Student: The target is a DUF6894 family protein from Bradyrhizobium.

Target sequence: MTRYYFDLIGEVPARDFLGHECSSEMEAREHASFIAHRIGNEHPHFVKPGNQIAVREEGGDAFYQAPIALTSRSGHH

Starting antibody Fv: VH: EVKLVESGGGLVQPGGSLSLSCAASGFTFSNFLMTWVRQPPGKALEWLALINNELMGETTEYSASVKGRFTISRDNSQSILYLQMNALRAEDSATYYCTRDDGDSFVDDYWGQGTTLTVSS VL: DIQMTQSPASLSVSVGETVTITCRATKNIKNDLAWYQQKQGRSPQLLVYAASNLADGVPSRFSGSGSGTQFSLRINSLQSEDFGNYYCQHPRHAPLTFGGGTKLEIK

Structure prediction before any mutation:
Amino acid sequence: MTRYYFDLIGEVPARDFLGHECSSEMEAREHASFIAHRIGNEHPHFVKPGNQIAVREEGGDAFYQAPIALTSRSGHH
Amino acid sequence: EVKLVESGGGLVQPGGSLSLSCAASGFTFSNFLMTWVRQPPGKALEWLALINNELMGETTEYSASVKGRFTISRDNSQSILYLQMNALRAEDSATYYCTRDDGDSFVDDYWGQGTTLTVSS
Amino acid sequence: DIQMTQSPASLSVSVGETVTITCRATKNIKNDLAWYQQKQGRSPQLLVYAASNLADGVPSRFSGSGSGTQFSLRINSLQSEDFGNYYCQHPRHAPLTFGGGTKLEIK
């Protein structure tokens, strides 16, 4: 288990101080997408190219960015 | 102009409670992480608590010295930061500062002028 | 938790001298370090962010350096208005720990 941090970057930058324990980078990327969709659904006007969740380990550089986005609608296909 | 003004300090007996306020103006308060920092007379700065911005869910963290006794909160509609302090002790006597934290540069780029709490028996 | 050890605790120096204050972290914090100046009876003010970047309005006689676990604040050609307390801080992860401070006194 490794603790990953999920910072908001773009127009309203904010640091993640809690972090989240993940068993893999894949799990960390999935968690980043969850956060990005939660923000996009709650604050639709932040769904813009420059607004992203950046994933890092403690003391590390960001290695993945998930764009702020709306959750894909299901059942329309 | 960014402004932070603390108020609510005073004299309290040990075991007492007090609520501090920090009035913010000159910026979009809900976009910023805010903190409380204290300084006992003649001593070092001590970080106490933080509360994240609205987009980050207003999550909080506390130093071990105050966890369970102090509660940070914010009213984004009024642009006010609060610190509820319970079970006060003599060692809580200090000047209390609110700070605005910049998420890009990882700094407390604006500080209030402070409000003083004295806990005396 | 990350602890910040600051040295010296105090210095007494003359105007025009160069001083160096150091800060050590118990873990690698890359360049995530801030320096603050607090003049007597005043609130702290930001001097340096990200170890080496001067905040707006800070005189060029101030410079920050270091990375990893060891950091320095240097003041060249000390002025009378530079006397006061200096604090380092690890501002990126809770706890947002400050160093113990350095009191700079002008002779």

Tutor: Every structure and every change in binding here is a prediction, not a measurement.

Student: Numbering sequentially along each chain, might the heavy-chain N53T variant be expected to bind more poorly?

Tutor: No; predicted binding is similar. In CDR-H2, N53 only grazes the target's V12, P13 and A14. Threonine rests against A14, but that brings no clear gain, so the starting design remains the running best.

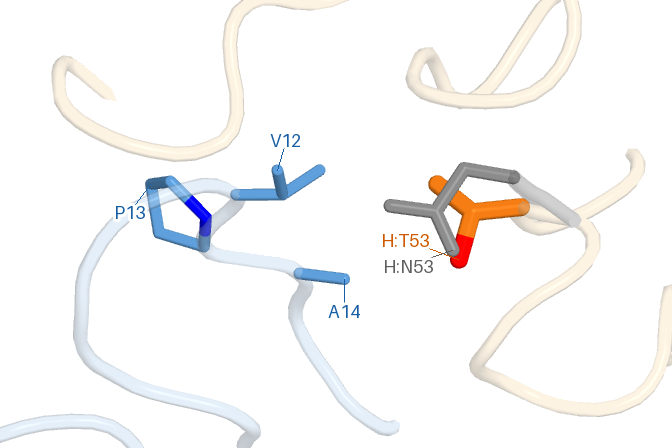
Heavy-chain N53T near target V12, P13 and A14, with the old side chain gray, the new one orange and target residues blue. In every panel, a dashed line is a polar contact in that particular model; some don't hold up in repeat predictions, and the text doesn't count them.

Student: Suppose heavy-chain N53D is present. Would this be a poorer binder?

Tutor: Yes, a far poorer one is predicted, with no reliable placement on the target. Aspartate is about the size of asparagine, and neutral threonine is tolerated, so the likely problem is a negative charge beside the target's nonpolar V12, P13 and A14.

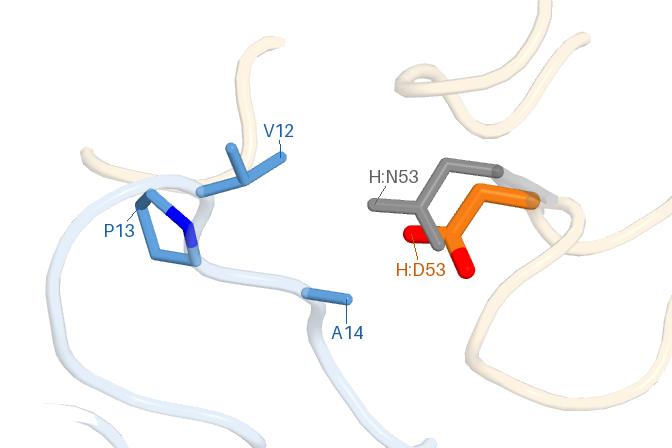
Heavy-chain N53D with target V12, P13 and A14.

Student: So if I introduce heavy-chain V107P, does predicted binding go down?

Tutor: Yes, it drops. V107 in CDR-H3 makes only glancing contact with target R15, and the variant's position is uncertain, so contacts do not explain the loss. Proline may force an unsuitable loop shape.

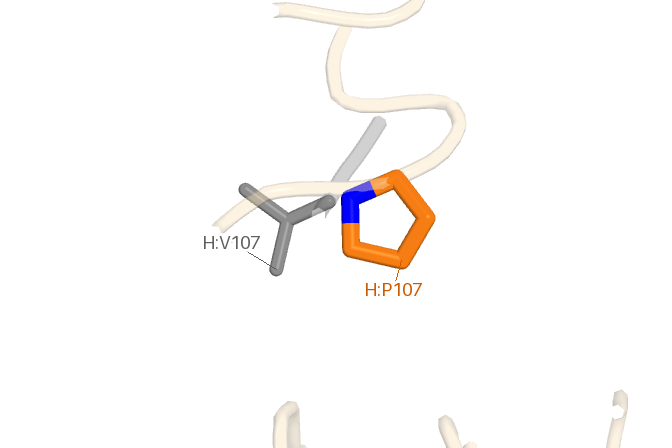
Heavy-chain V107P, with no target residue near enough to be drawn.

Student: Classify the predicted effect of heavy-chain L55I on affinity: enhancing, neutral, or detrimental?

Tutor: Neutral, so leucine stays. L55 in CDR-H2 nestles among the target's L8, V12, H43 and F46. Isoleucine trades V12 for I39 on the target's helix and keeps the rest, suggesting that this largely hydrophobic patch accepts either shape.

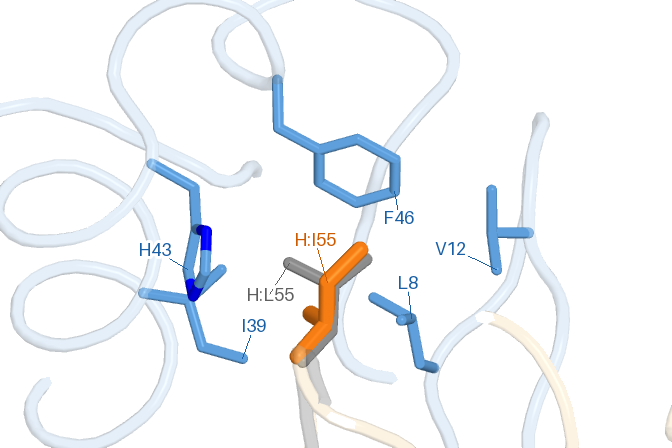
Heavy-chain L55I with target L8, V12, I39, H43 and F46.

Student: Might the heavy-chain L33W variant be expected to bind more poorly?

Tutor: Yes, poorer binding is expected. L33 in CDR-H1 lies against target F17, whereas tryptophan meets target R15. Heavy-chain N52 and light-chain A94 pick up contact with F17, but contacts elsewhere with the target's D16, H43 and E58 are lost. The bulky ring probably shifts the fit.

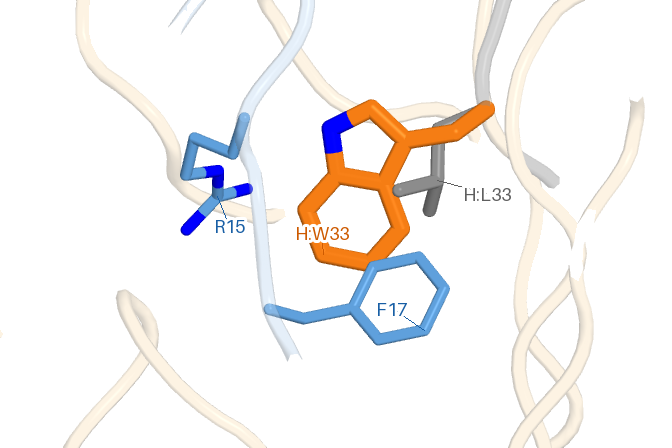
Heavy-chain L33W with target R15 and F17.

Student: Suppose heavy-chain N53F and light-chain R92V are both present. Would the binder be poorer?

Tutor: Yes, far poorer in the prediction, and no dependable complex emerges. Phenylalanine may crowd the target loop that N53 skims. In CDR-L3, valine cannot make R92's salt bridge to target D7. Either replacement, or both, could be responsible.

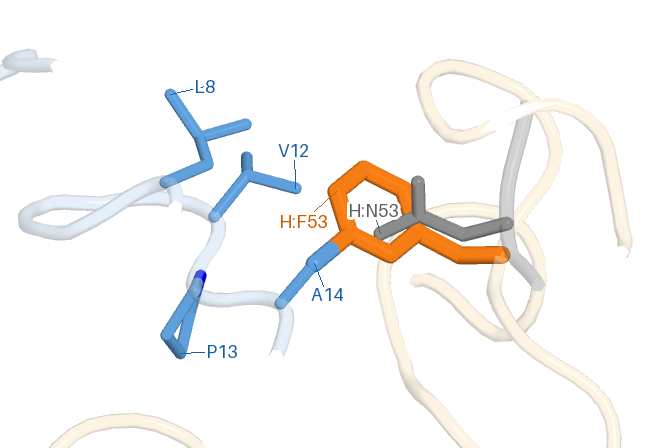
Heavy-chain N53F with target L8, V12, P13 and A14.

Student: If I introduce heavy-chain G103W, does modelled binding go down?

Tutor: Yes, it falls. G103 in CDR-H3 brushes the target's P13 and A14, while tryptophan leans on target R15. That new contact does not explain the decline; perhaps the loop needs glycine's small size or flexibility.

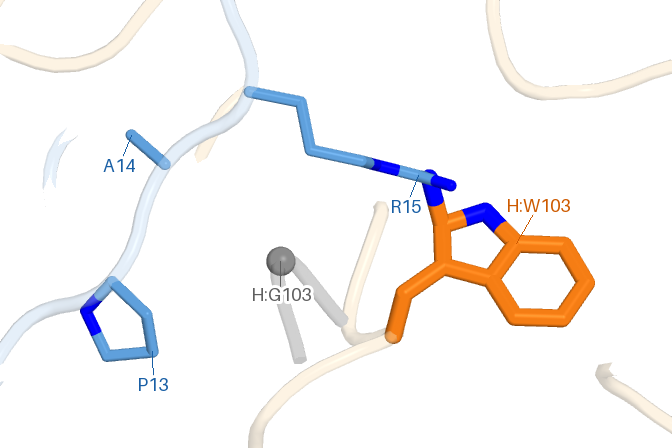
Heavy-chain G103W with target P13, A14 and R15.

Student: Is heavy-chain N52G predicted to be enhancing, neutral, or detrimental?

Tutor: Neutral, and it is not kept. Glycine gives up the hydrogen bond from N52 in CDR-H2 to the backbone of target R15, and heavy-chain M56 loses touch with target A14 and D16. A new backbone hydrogen bond between light-chain A94 and target F17 may compensate.

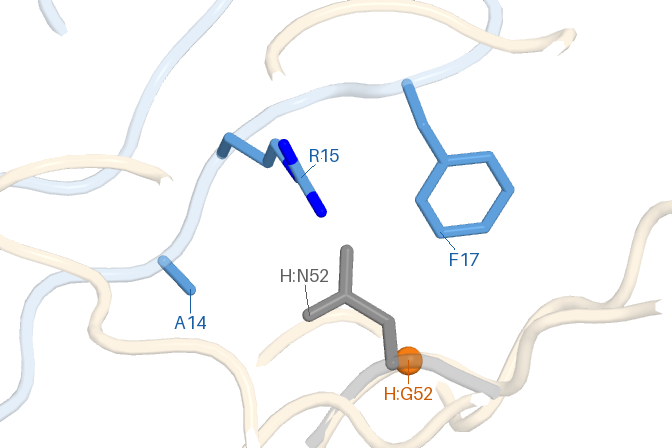
Heavy-chain N52G with target A14, R15 and F17.

Student: Might the light-chain R92D variant be expected to bind more poorly?

Tutor: No; computed binding is similar, so arginine stays. R92 forms a salt bridge with target D7 but sits against the like-charged target R56. Aspartate instead pairs with the target's R15 and R56 and hydrogen-bonds to its G59 backbone. Meanwhile, R15 gains a salt bridge with light-chain D32 and loses the one with heavy-chain D101. This mixed surface seems to offer partners for either charge.

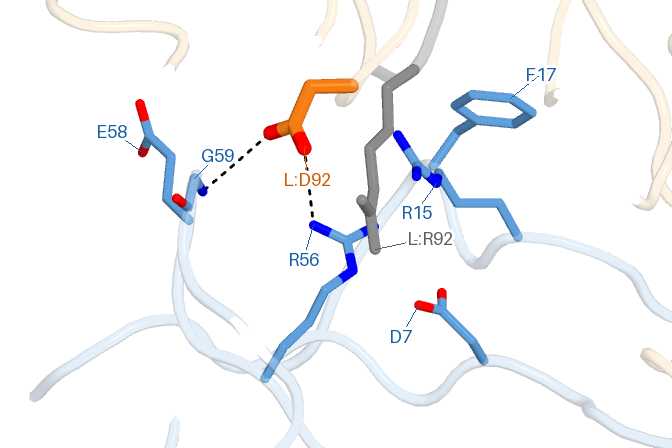
Light-chain R92D with target D7, R15, R56 and G59.

Student: Suppose light-chain K30V is present. Would this become a poorer binder?

Tutor: No, a better one is predicted, and it becomes the running best. K30 in CDR-L1 touches target G59 and forms a salt bridge with target D61. Valine keeps only the G59 contact. Elsewhere, light-chain R92 meets target R15 and light-chain A94 gains its backbone bond to target F17, while light-chain H93 no longer rests on target E58.

Exposed salt bridges often contribute little, and a compact side chain may fit this glycine-rich loop more easily. The A94 bond also appears in neutral variants, so it is unlikely to be the whole reason.

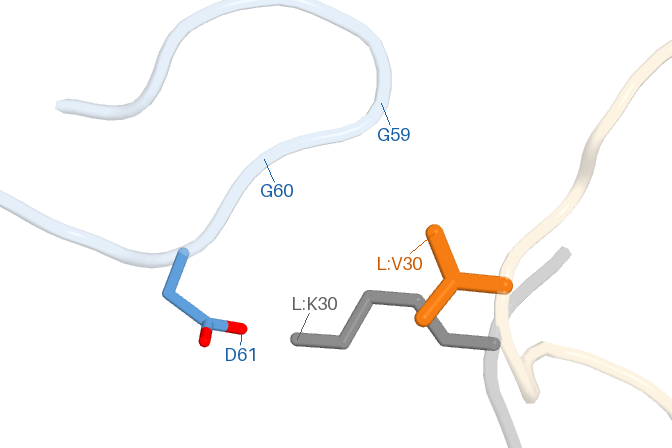
Light-chain K30V with target G59, G60 and D61.

Student: So if I add heavy-chain L50E and N52H to that design, does predicted binding go down?

Tutor: Yes, it drops sharply, and the antibody cannot be placed with confidence. In CDR-H2, L50 lies against target F17 and N52 bonds to the backbone of target R15. Burying glutamate beside a hydrophobic ring is plausibly costly, but histidine may also crowd the site, and the effects are not separated.

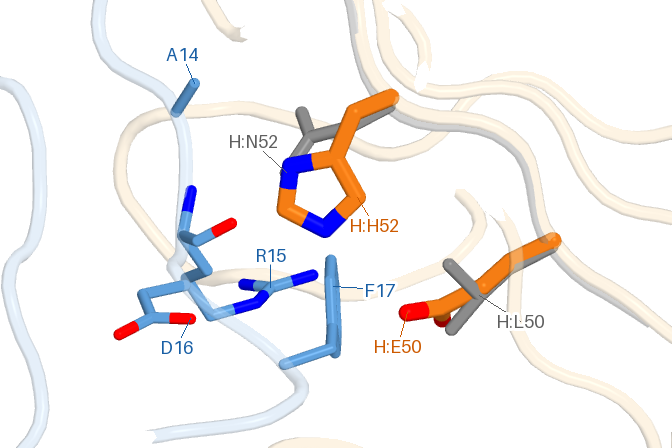
Heavy-chain L50E and N52H laid onto the earlier design's pose, with target A14, R15, D16 and F17.

Student: Classify the expected effect of heavy-chain M56E: enhancing, neutral, or detrimental?

Tutor: Strongly detrimental in the prediction. M56 in CDR-H2 sits against the target's A14 and D16, and the variant has no trustworthy bound arrangement. Glutamate would bring a negative charge close to D16, so repulsion and lost nonpolar contact are reasonable suspects.

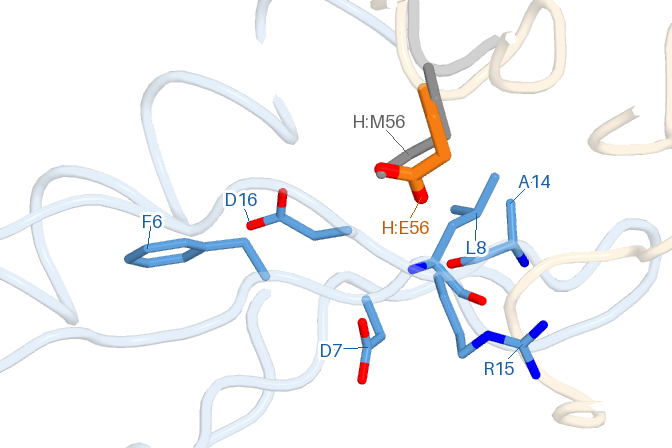
Heavy-chain M56E laid onto the earlier design's pose, near target D7, L8, A14 and D16.

Student: Might the heavy-chain G57E variant be expected to bind more poorly?

Tutor: No; similar binding is expected, and glycine stays. G57 in CDR-H2 has no lasting contact with the target. Glutamate reaches the target's helix and forms a salt bridge with R38, but also approaches its E42. Attraction and repulsion may roughly cancel.

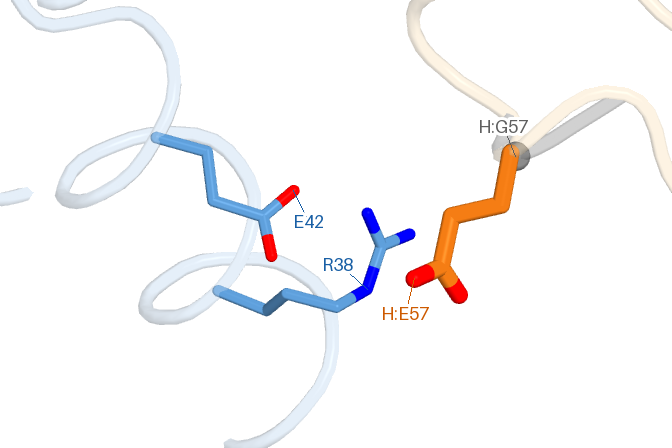
Heavy-chain G57E with target R38 and E42.

Student: Suppose heavy-chain F106G is present. Would the antibody become a poorer binder?

Tutor: No, a better one is predicted, and F106G joins light-chain K30V in the running best. F106 in CDR-H3 presses against target R15 and bonds to it through its backbone, whereas glycine only skims the target's R15 and F17.

The neighbours rearrange: heavy-chain D101 and light-chain H93 now touch F17, and the heavy-chain D104 backbone bonds to R15. D101 loses its salt bridge to R15, and H93 its hydrogen bond to target R56. Removing the ring may let the loops settle better around R15 and F17.

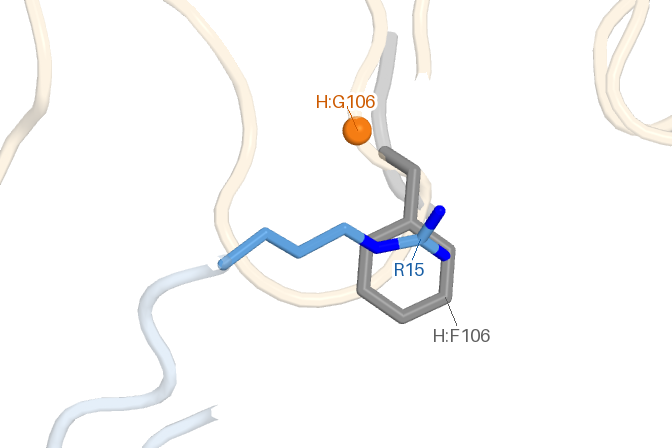
Heavy-chain F106G with target R15.

Student: If I then introduce heavy-chain M56F, does computed binding go down?

Tutor: Yes, it drops a long way. Methionine touches the target's A14 and D16; phenylalanine touches its L8, A14 and I39. Hydrogen bonds from heavy-chain N52 and D104 to target R15 disappear, as does the contact between heavy-chain E54 and target H43. The rigid ring may wedge the surfaces apart. Since glutamate also fares badly, this position seems to need both flexibility and nonpolar character.

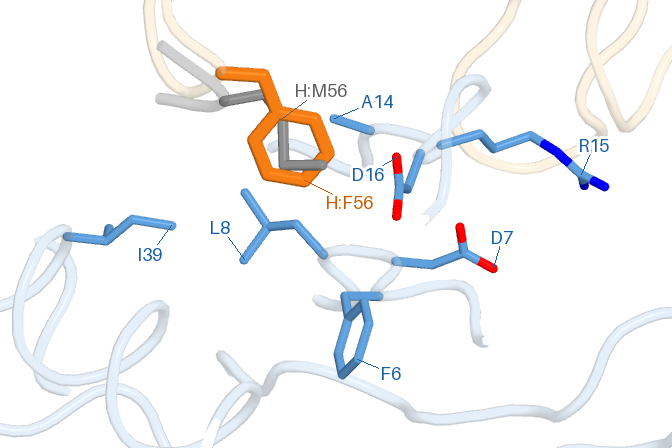
Heavy-chain M56F near target L8, A14, R15, D16 and I39.

Student: Classify heavy-chain G106S together with light-chain A94S: is the predicted effect enhancing, neutral, or detrimental?

Tutor: Detrimental, so neither is kept. Unlike glycine, heavy-chain S106 sits firmly against target R15 and hydrogen-bonds to it. But light-chain S94 in CDR-L3 loses alanine's backbone bond to target F17, and light-chain H93 lets go of F17 and its hydrogen bond to target E58. Those losses may outweigh the gain, though neither replacement can be blamed alone.

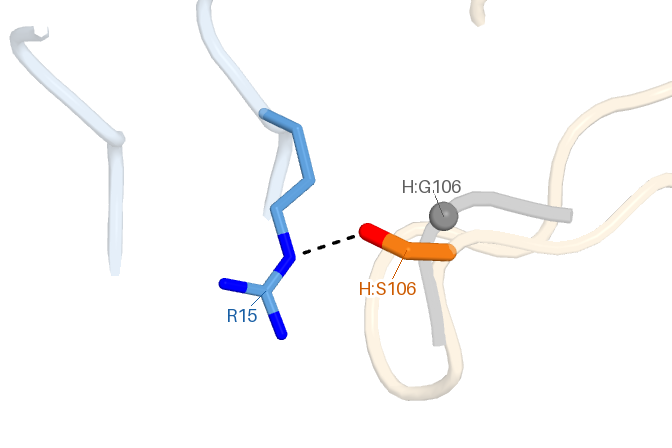
Heavy-chain G106S with target R15.

Student: Might a variant with heavy-chain S105Y and light-chain P91Y be expected to bind more poorly?

Tutor: No; it is predicted to bind better, and both enter the running best. In CDR-H3, Y105 keeps serine's backbone hydrogen bond to target R15. In CDR-L3, Y91 lies against target F17, which proline scarcely reaches. Light-chain N28, V30 and R92 gain contacts with the target's G59, G60 and R56, respectively, while heavy-chain M56, D101 and D104 lose contacts with its A14, F17 and R15. An aromatic partner for F17 is a plausible benefit, but the improvement belongs to the pair.

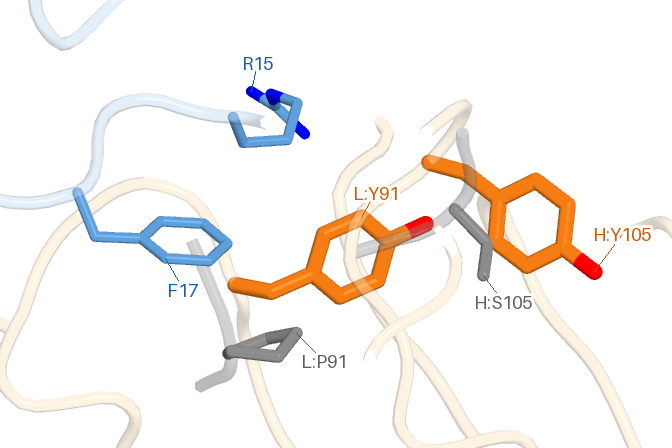
Light-chain P91Y and heavy-chain S105Y with target R15 and F17.

Student: Which design is best overall?

Tutor: The one carrying heavy-chain S105Y and F106G with light-chain K30V and P91Y. It is predicted to bind far better than the start, and its interface is modelled with confidence.

Final sequence: VH: EVKLVESGGGLVQPGGSLSLSCAASGFTFSNFLMTWVRQPPGKALEWLALINNELMGETTEYSASVKGRFTISRDNSQSILYLQMNALRAEDSATYYCTRDDGDYGVDDYWGQGTTLTVSS VL: DIQMTQSPASLSVSVGETVTITCRATKNIVNDLAWYQQKQGRSPQLLVYAASNLADGVPSRFSGSGSGTQFSLRINSLQSEDFGNYYCQHYRHAPLTFGGGTKLEIK

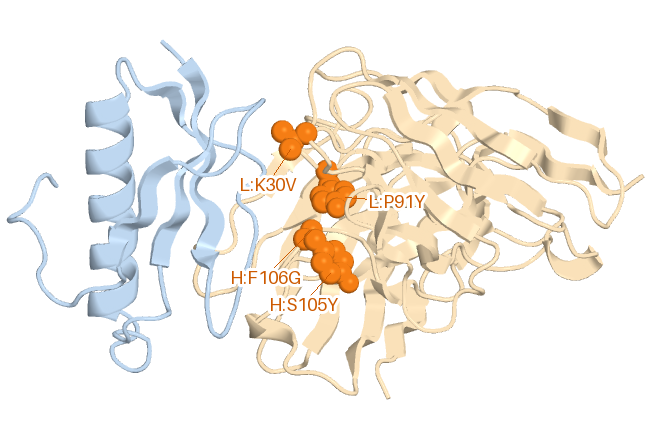
The whole final complex, with the target pale blue, the binder pale orange and side chains that differ from the start as orange spheres.

Student: What does this target want from a binder?

Tutor: The predictions favor a close fit around the target loop bearing R15 and F17. F17 takes hydrophobic and aromatic neighbours: heavy-chain L33 and L50, and light-chain Y91, A94 and L96, with A94 adding a backbone hydrogen bond. R15 takes polar partners: heavy-chain N52, though glycine is tolerated there, the heavy-chain Y105 backbone and acidic light-chain D32. Nearby, glycine is favored over phenylalanine at heavy-chain 106.

The patch around target L8 suits leucine or isoleucine at heavy-chain 55 and flexible methionine at 56. Beside target G59 and G60, valine is favored over lysine at light-chain 30. New salt bridges from heavy-chain 57 or light-chain 92 bring no clear predicted gain.

On the heavy chain, the predictions disfavor negative charge at 53 and 56, bulky rings at 33, 56 and 103, and proline at 107.